# Minibinder substitutions against an aminoglycoside acetyltransferase

A loop aspartate, flanked by an asparagine and a tyrosine, marks the site examined here on aminoglycoside N(6')-acetyltransferase type 1 from Vagococcus. All structures and binding outcomes below are computed, and none comes from an experiment.

Target sequence: MISHESERRNKGVIEECKLTHIDKLIQLARNIYRNSSYEELECEFQKILNNRLSMIYLYLVNQEVVGFAQFEIRNDYVEGIKNKPCGYLEGVFVESSYRRKGIAKALVLKGEEWAKNKRCREFASDCELENLDSLLFHQQIGFREVSRNIHFVKK

Starting binder, a 73-residue minibinder: LAEGLTEEEYIRRALSEMEETVAMLRAKGADVSEFEELLRQAREAARGNFERFLYVQGRFRPATKAWRRAPNR

The predicted pose of the binder on its target:
Amino acid sequence: MISHESERRNKGVIEECKLTHIDKLIQLARNIYRNSSYEELECEFQKILNNRLSMIYLYLVNQEVVGFAQFEIRNDYVEGIKNKPCGYLEGVFVESSYRRKGIAKALVLKGEEWAKNKRCREFASDCELENLDSLLFHQQIGFREVSRNIHFVKK
Amino acid sequence: LAEGLTEEEYIRRALSEMEETVAMLRAKGADVSEFEELLRQAREAARGNFERFLYVQGRFRPATKAWRRAPNR
Repeated sequence: MISHESERRNKGVIEECKLTHIDKLIQLARNIYRNSSYEELECEFQKILNNRLSMIYLYLVNQEVVGFAQFEIRNDYVEGIKNKPCGYLEGVFVESSYRRKGIAKALVLKGEEWAKNKRCREFASDCELENLDSLLFHQQIGFREVSRNIHFVKK
Repeated sequence: LAEGLTEEEYIRRALSEMEETVAMLRAKGADVSEFEELLRQAREAARGNFERFLYVQGRFRPATKAWRRAPNR
């Protein structure tokens, strides 16, 4: 079988997101920020790109952006964290035709490196309870689940 | 604090961001009652309880993230 070498030949590069990438970034991000307009995402990403405590990495294949991951340095409360500040994975998305090729893992590892360079000793993330793919992904790349929250109210 | 900010500078920036977020959500017609209560608690904590402030801020972020990811209403 010859497919493993073909998979490695589609190796891309990871780059820090810049303003010139913002339209492509928004196109990808709307897959996970589905209740935000283009204009809202544009505004938010412009702020993120100017924030030293934030980072967005892009994965490019043949000069096309096929995935991104967004990271933060968090000083606020994060469940399960003992050492502040911590690195935080805010979101990651990879185009469906590029999945299962290690791209999301590579992006997260890059963000972990960035957070370590910002002197963070711990790294955290979250996902929604119903998002089984994200749950499995986090476990596969080395996160340990520390909390689930179910809230109830009665009149 | 990361980047060497004082507690006062950190709180000021964090509160400004929280206020902007609530204003944006209100302008979109969202029910901001939960976010407004968290913002009230954050302002109260800012007056002398930095650990409480950080806790409230940490609760504010997930609530706004969940709203951004919600399907159309």

The binder's third helix crosses the target's N75–D76–Y77 loop and reaches its Y33–S36 loop and the acidic E90 and D126. The first helix meets target E40 and K47. Substitutions always refer to the binder, and each variant is compared with the working design, the best so far.

## L1M/A2S/G58S/A70G

Binder A2 rests on target L53 and hydrogen-bonds through its backbone to N75, while L1, G58 and A70 only graze the target. Predicted affinity falls sharply. The model cannot place this variant reliably, so its contacts offer no explanation.

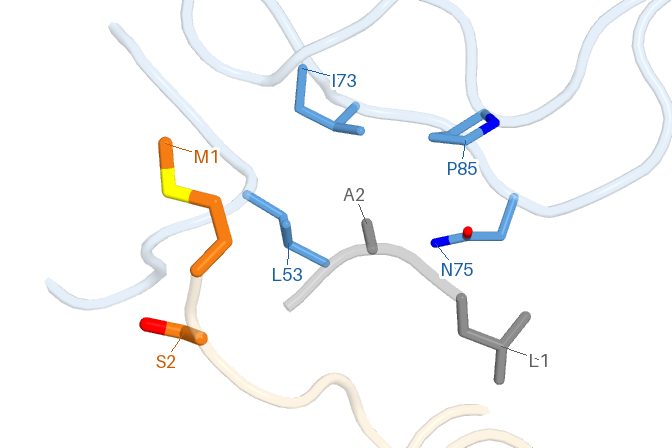
A2S and L1M, laid onto the earlier pose near target L53, I73, N75 and P85, with old side chains gray, new ones orange and target residues blue. Each close-up shows one of several predicted models, with close polar atoms joined by dashes; the discussion ignores those that don't recur across predictions.

## A2V/K28A/R68E/A70L

Alongside A2 and A70, this variant replaces K28 and R68, which form salt bridges with target E40 and E44, respectively. Predicted binding is much weaker, with no dependable pose. Removing both positive charges and adding a negative one probably suits this acidic patch poorly.

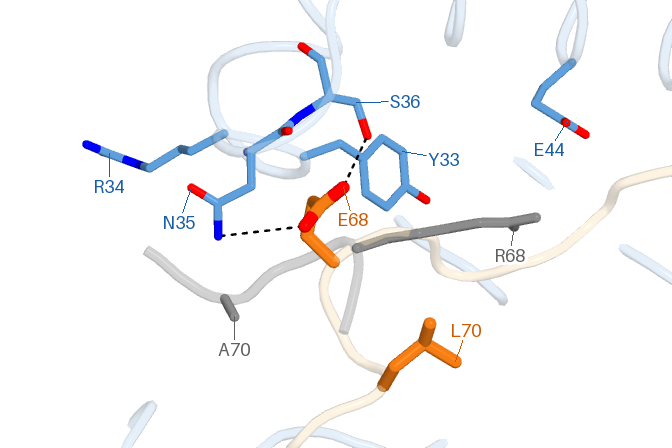
R68E and A70L beside target Y33–S36 and E44.

## W67Q/R68N

Both original residues hydrogen-bond through their backbones to target N35; W67 also packs against it, and R68 pairs with E44. The variant is far less likely to bind, by the model. Its placement is uncertain, but the smaller, neutral side chains may hold this loop less well.

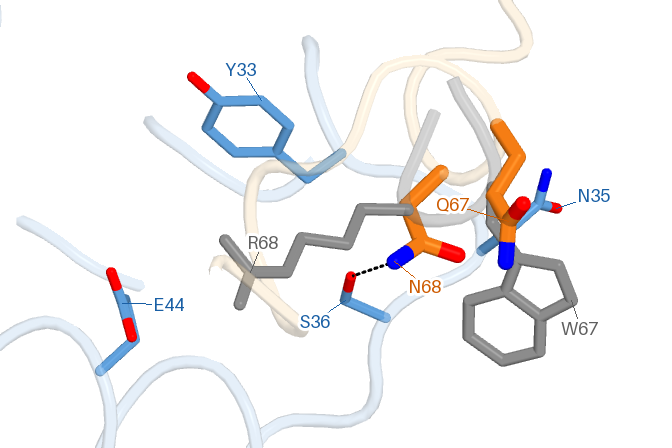
R68N and W67Q near target Y33, N35, S36 and E44.

## A2P/E3G/L54Q/A63L

Binder A2 and E3 lie against target L53, with E3 also pairing with K118. L54 packs on target D76 and shares a backbone hydrogen bond with Y77; A63 makes no stable contact. Predicted affinity rises, and this becomes the working design.

P2 nestles among target L53, I73, N75 and P85, a largely nonpolar patch suited to its ring. Q54 keeps leucine's contacts and adds hydrogen bonds to target K84 and the N75 backbone. These gains plausibly outweigh the lost salt bridges of binder E3 and E51.

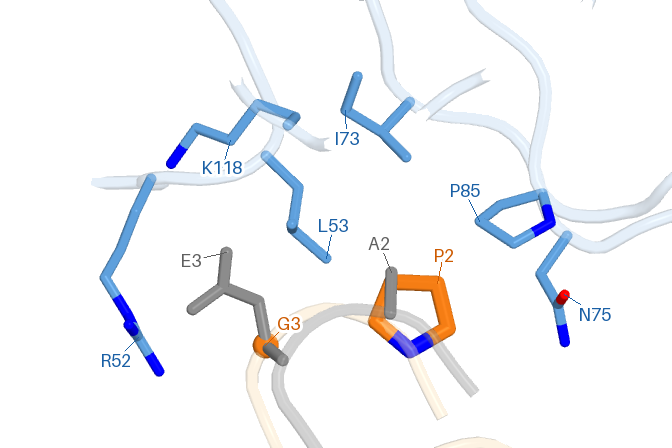
A2P and E3G among target R52, L53, I73, N75, P85 and K118.

## L1M/Q54L/V56L

Binder Q54 hydrogen-bonds to target N75 and K84, whereas L1 skims N75 and V56 has no consistent partner. This variant underperforms in silico. Leucine at 54 preserves the contacts with target D76 and Y77 but cannot make the amide's hydrogen bonds, a likely cost even though binder E51 regains its salt bridge with K84.

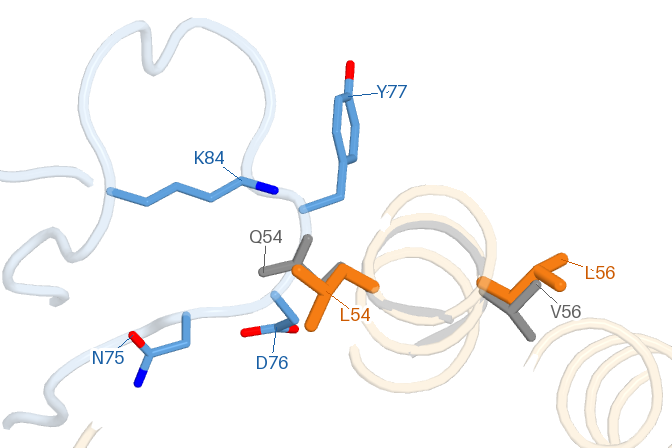
Q54L and V56L with target N75, D76, Y77 and K84.

## K28R/G58S

Binder K28 pairs with target E40 and hydrogen-bonds to the N35 backbone; G58 brushes target R74, D76 and Y77. Predicted affinity is essentially unchanged, and the working design stays. Arginine reproduces lysine's contacts. S58 packs on target D76 and Y77, but Q54 loses its backbone bond to Y77, perhaps cancelling any gain.

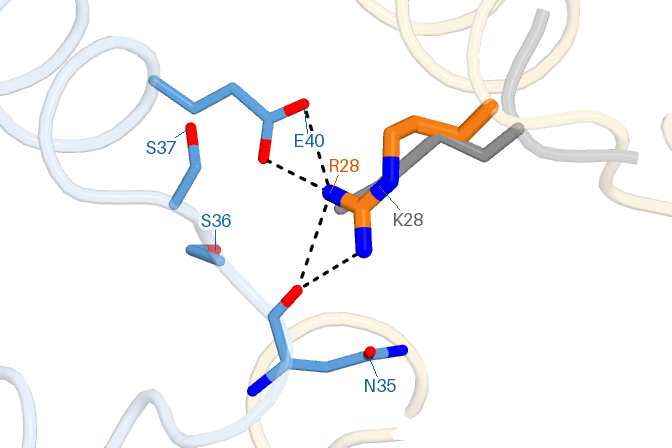
K28R near target N35, S36, S37 and E40.

## K28H/S33R/N72P

Binder K28 is again paired with target E40, S33 has no stable contact, and N72 lightly meets target R34 and N35. The variant is predicted to bind more tightly and becomes the working design. H28 packs on and hydrogen-bonds to E40, suggesting that a salt bridge is unnecessary there. P72 rests on target R34 and may stiffen the binder's tail, although no substitution can be credited alone.

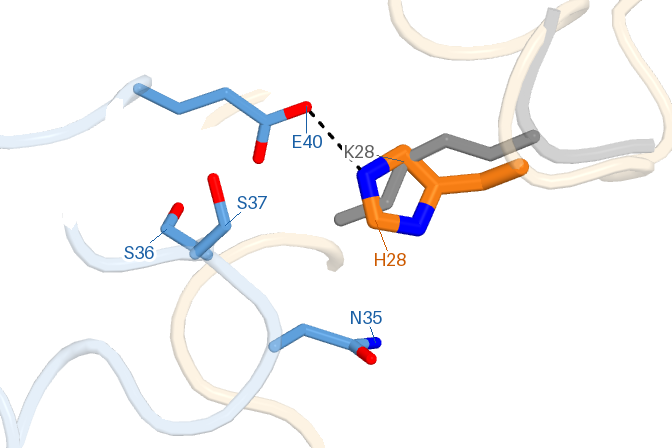
K28H near target N35, S36, S37 and E40.

## G3D/W67L/R69F/P72N

Binder G3 grazes target R52 and L53, W67 holds N35, and P72 rests on R34. R69 packs on target Y33, hydrogen-bonds to R34 and the E90 backbone, and pairs with E128. Predicted binding is much weaker. L67 and N72 disengage, and F69 retains only the Y33 packing. A new salt bridge from D3 to target R52 apparently cannot compensate.

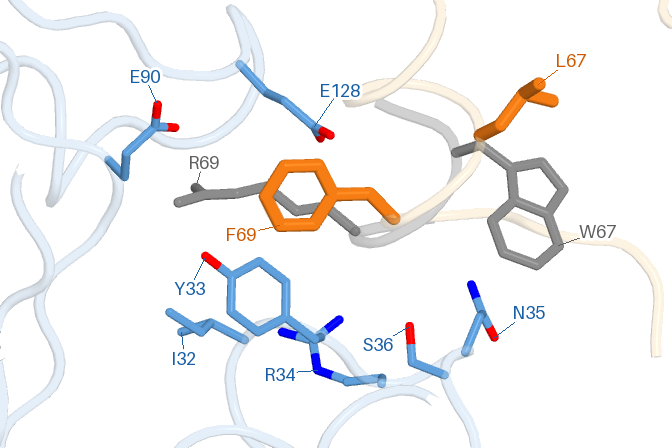
R69F and W67L with target I32–S36, E90 and E128.

## Y10F/K65Y

Binder Y10 packs on target N75 and hydrogen-bonds to the D76 backbone, while K65 bridges the carboxylates of target E90 and D126. Predicted affinity drops steeply, and no reliable pose emerges. Phenylalanine lacks the hydroxyl and tyrosine lacks the charge; either loss could be responsible.

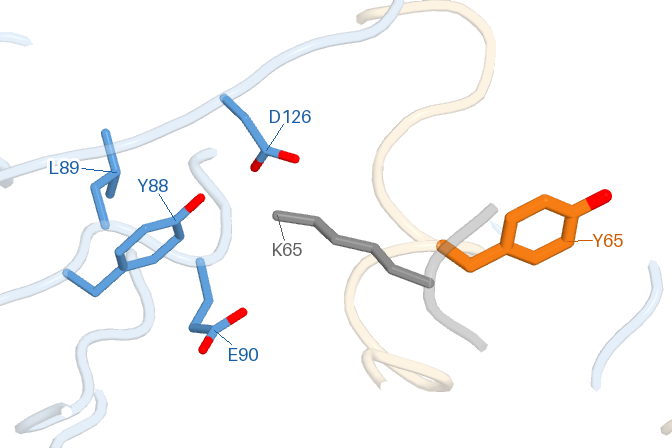
K65Y beside target Y88, L89, E90 and D126.

## P2A/H28K

Binder P2 occupies the patch around target L53, and H28 hydrogen-bonds to E40. Restoring both starting residues gives a variant predicted to bind more weakly. Alanine keeps target L53 and P85 but loses I73 and N75, and lysine re-forms the E40 salt bridge. Reduced packing at position 2 is a plausible cause, though the two effects are not separated.

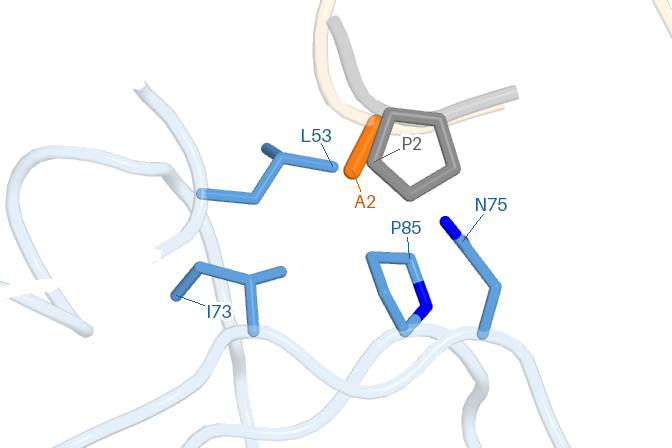
P2A with target L53, I73, N75 and P85.

## W67E/R69N

Binder W67 lies against target N35, and R69 links Y33, R34, E90 and E128. By the model, binding becomes far less likely. The pose is unresolved, but exchanging a ring and a positive charge for an acid and a short amide probably mismatches this acidic region.

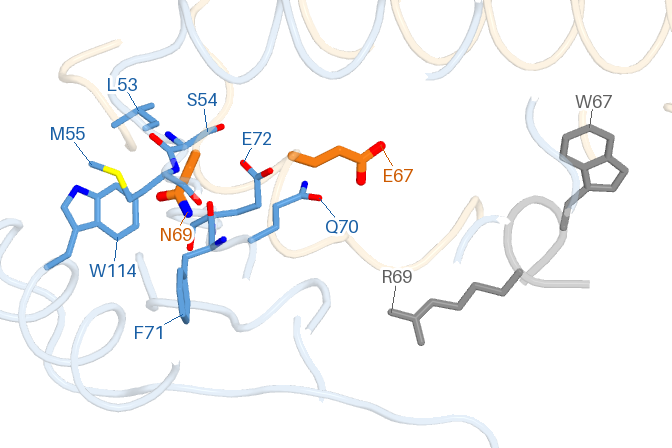
R69N and W67E, laid onto the earlier pose, with target L53, S54, M55, Q70, F71, E72 and W114 drawn.

## Y10H/F50Q/R68S

Binder Y10 engages target N75 and D76, F50 grazes N75, and R68 hydrogen-bonds to R34, N35 and S36. The variant underperforms badly in silico. H10 and Q50 make no lasting contact, while S68 keeps the backbone bonds but loses target S36. The shorter residues at 10 and 68 probably cannot reach their partners.

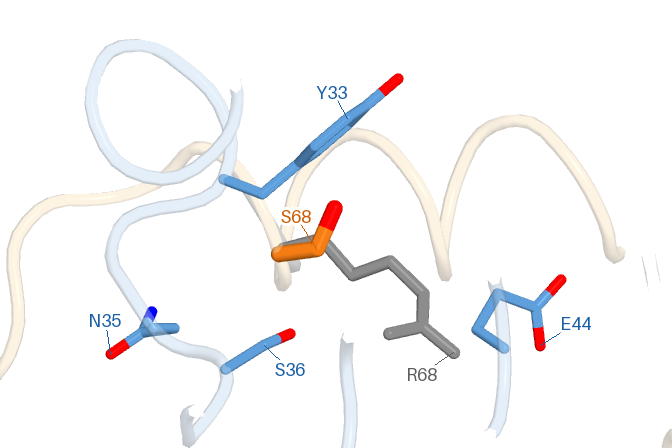
R68S near target Y33, N35, S36 and E44.

## P2K/Y10F/Y55R/R68Q

Binder P2 packs around target L53, Y10 against N75, Y55 against Y77, and R68 runs along R34–S36. Predicted affinity falls by a wide margin. K2 and F10 disengage, R55 scarcely reaches Y77, and binder K65 loses its salt bridge with target D126. Q68 gains contacts with target Y33 and E44, apparently too little to offset these scattered losses.

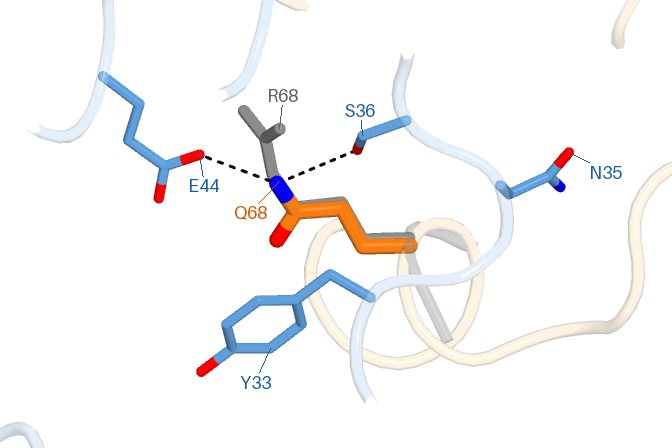
R68Q near target Y33, N35, S36 and E44.

## L1A/M24F

Binder L1 only skims target N75, and M24 packs on E40. Predicted binding is far weaker. F24 still meets E40, but binder P2 loses target L53, I73 and P85. Either substitution might displace the binder's N-terminus; the contacts do not show which.

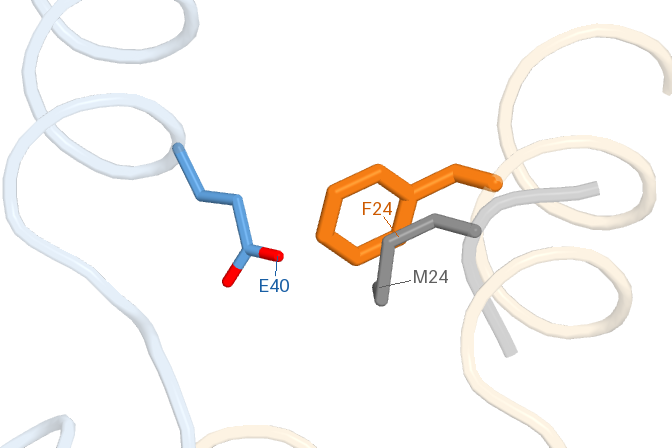
M24F beside target E40.

## E20D/F50A/Q54K/R69A

Binder E20 pairs with target K47, F50 brushes N75, Q54 hydrogen-bonds to N75 and K84, and R69 reaches E90 and E128. This variant is predicted to bind more weakly. D20 keeps its salt bridge, but A50 loses contact, K54 lacks glutamine's side-chain hydrogen bonds, and A69 merely grazes target I32 and Y33. The missing polar contacts are the likely cost.

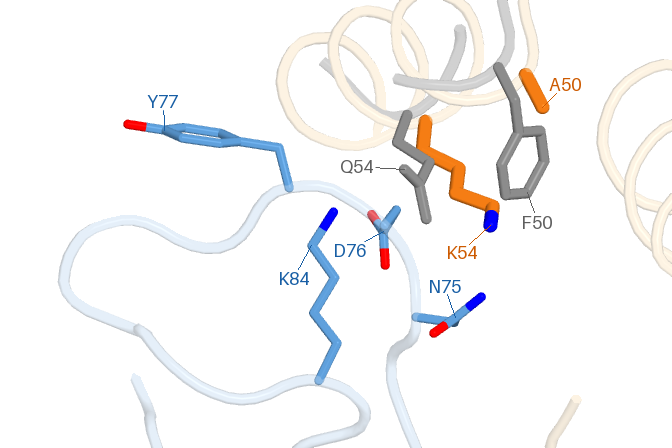
Q54K and F50A with target N75, D76, Y77 and K84.

## Y55L/Q57L

Binder Y55 packs on target Y77, and Q57 on D76. The variant outperforms in silico and becomes the working design. Both leucines keep the same partners. Binder R69 gains a salt bridge with target D126, R61 loses one with E90, and Q54 now packs on K84 instead of hydrogen-bonding to it. These exchanges do not clearly explain the gain, though leucine's preference for helices may help.

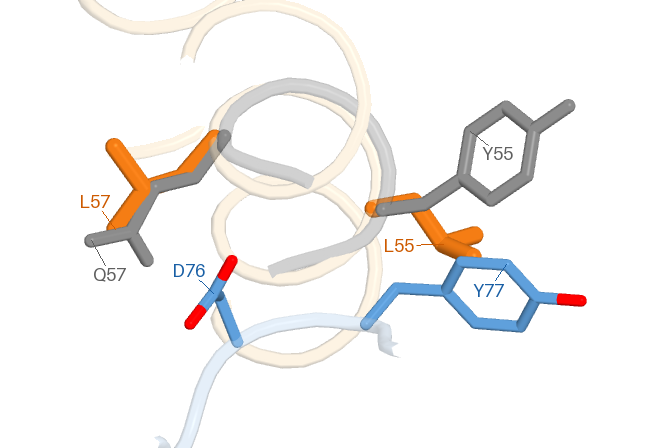
Y55L and Q57L against target D76 and Y77.

## P2S/H28K/Q54L/L57Q

Binder P2 sits in the patch around target L53, H28 hydrogen-bonds to E40, Q54 bonds to the N75 backbone, and L57 packs on D76. Predicted affinity falls markedly. S2 hardly engages the patch, L54 loses the N75 hydrogen bond, and binder Y10 loses its bond to D76. K28 and Q57 keep their partners, so the damage probably centers on the N75 region.

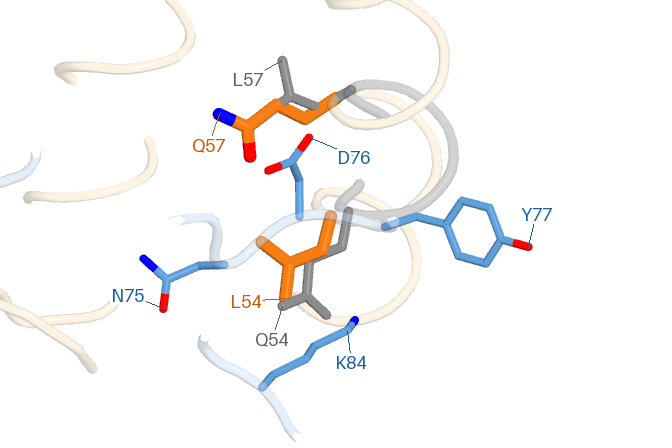
Q54L and L57Q with target N75, D76, Y77 and K84.

## The final design

The best design carries A2P/E3G/K28H/S33R/L54Q/Y55L/Q57L/A63L/N72P. Its predicted binding is far stronger than that of the start, and its interface is modelled with confidence.

Final sequence: LPGGLTEEEYIRRALSEMEETVAMLRAHGADVREFEELLRQAREAARGNFERFQLVLGRFRPLTKAWRRAPPR

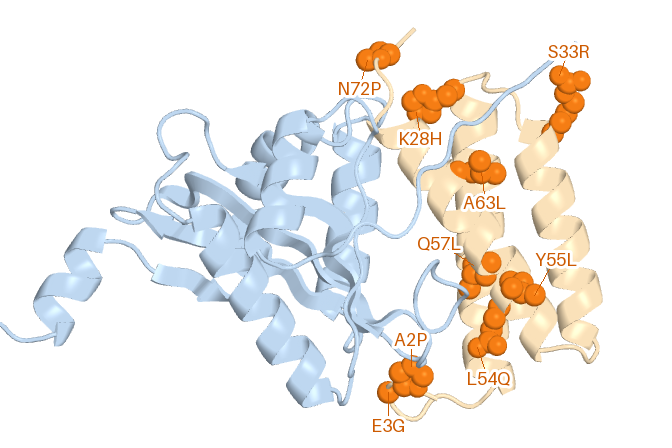
The final complex, with the target pale blue, the binder pale orange and side chains that differ from the start as orange spheres.

## What the predictions favor

Around the target's N75–Y77 loop, the predictions favor close packing combined with hydrogen bonds to the backbone. Binder position 2 suits proline against target L53, I73 and P85, position 10 suits tyrosine, and position 54 suits glutamine. Leucines serve at 55 and 57, while R61 pairs with target D76.

The target's acidic E90, D126 and E128 call for long, positive side chains at binder positions 65 and 69. Its Y33–N35 stretch is held by binder W67 and R68, largely through backbone hydrogen bonds, with P72 against R34. Binder M24 and H28 cover target E40, and an acid at position 20 complements K47.

The predictions argue against replacing P2 with a small or polar residue, removing the Y10 hydroxyl or Q54 amide, enlarging M24, and shortening W67 or neutralizing K65, R68 or R69. Because every variant combines substitutions, these preferences are inferences from recurring patterns and contacts, and the evidence for K65 and M24 is especially thin.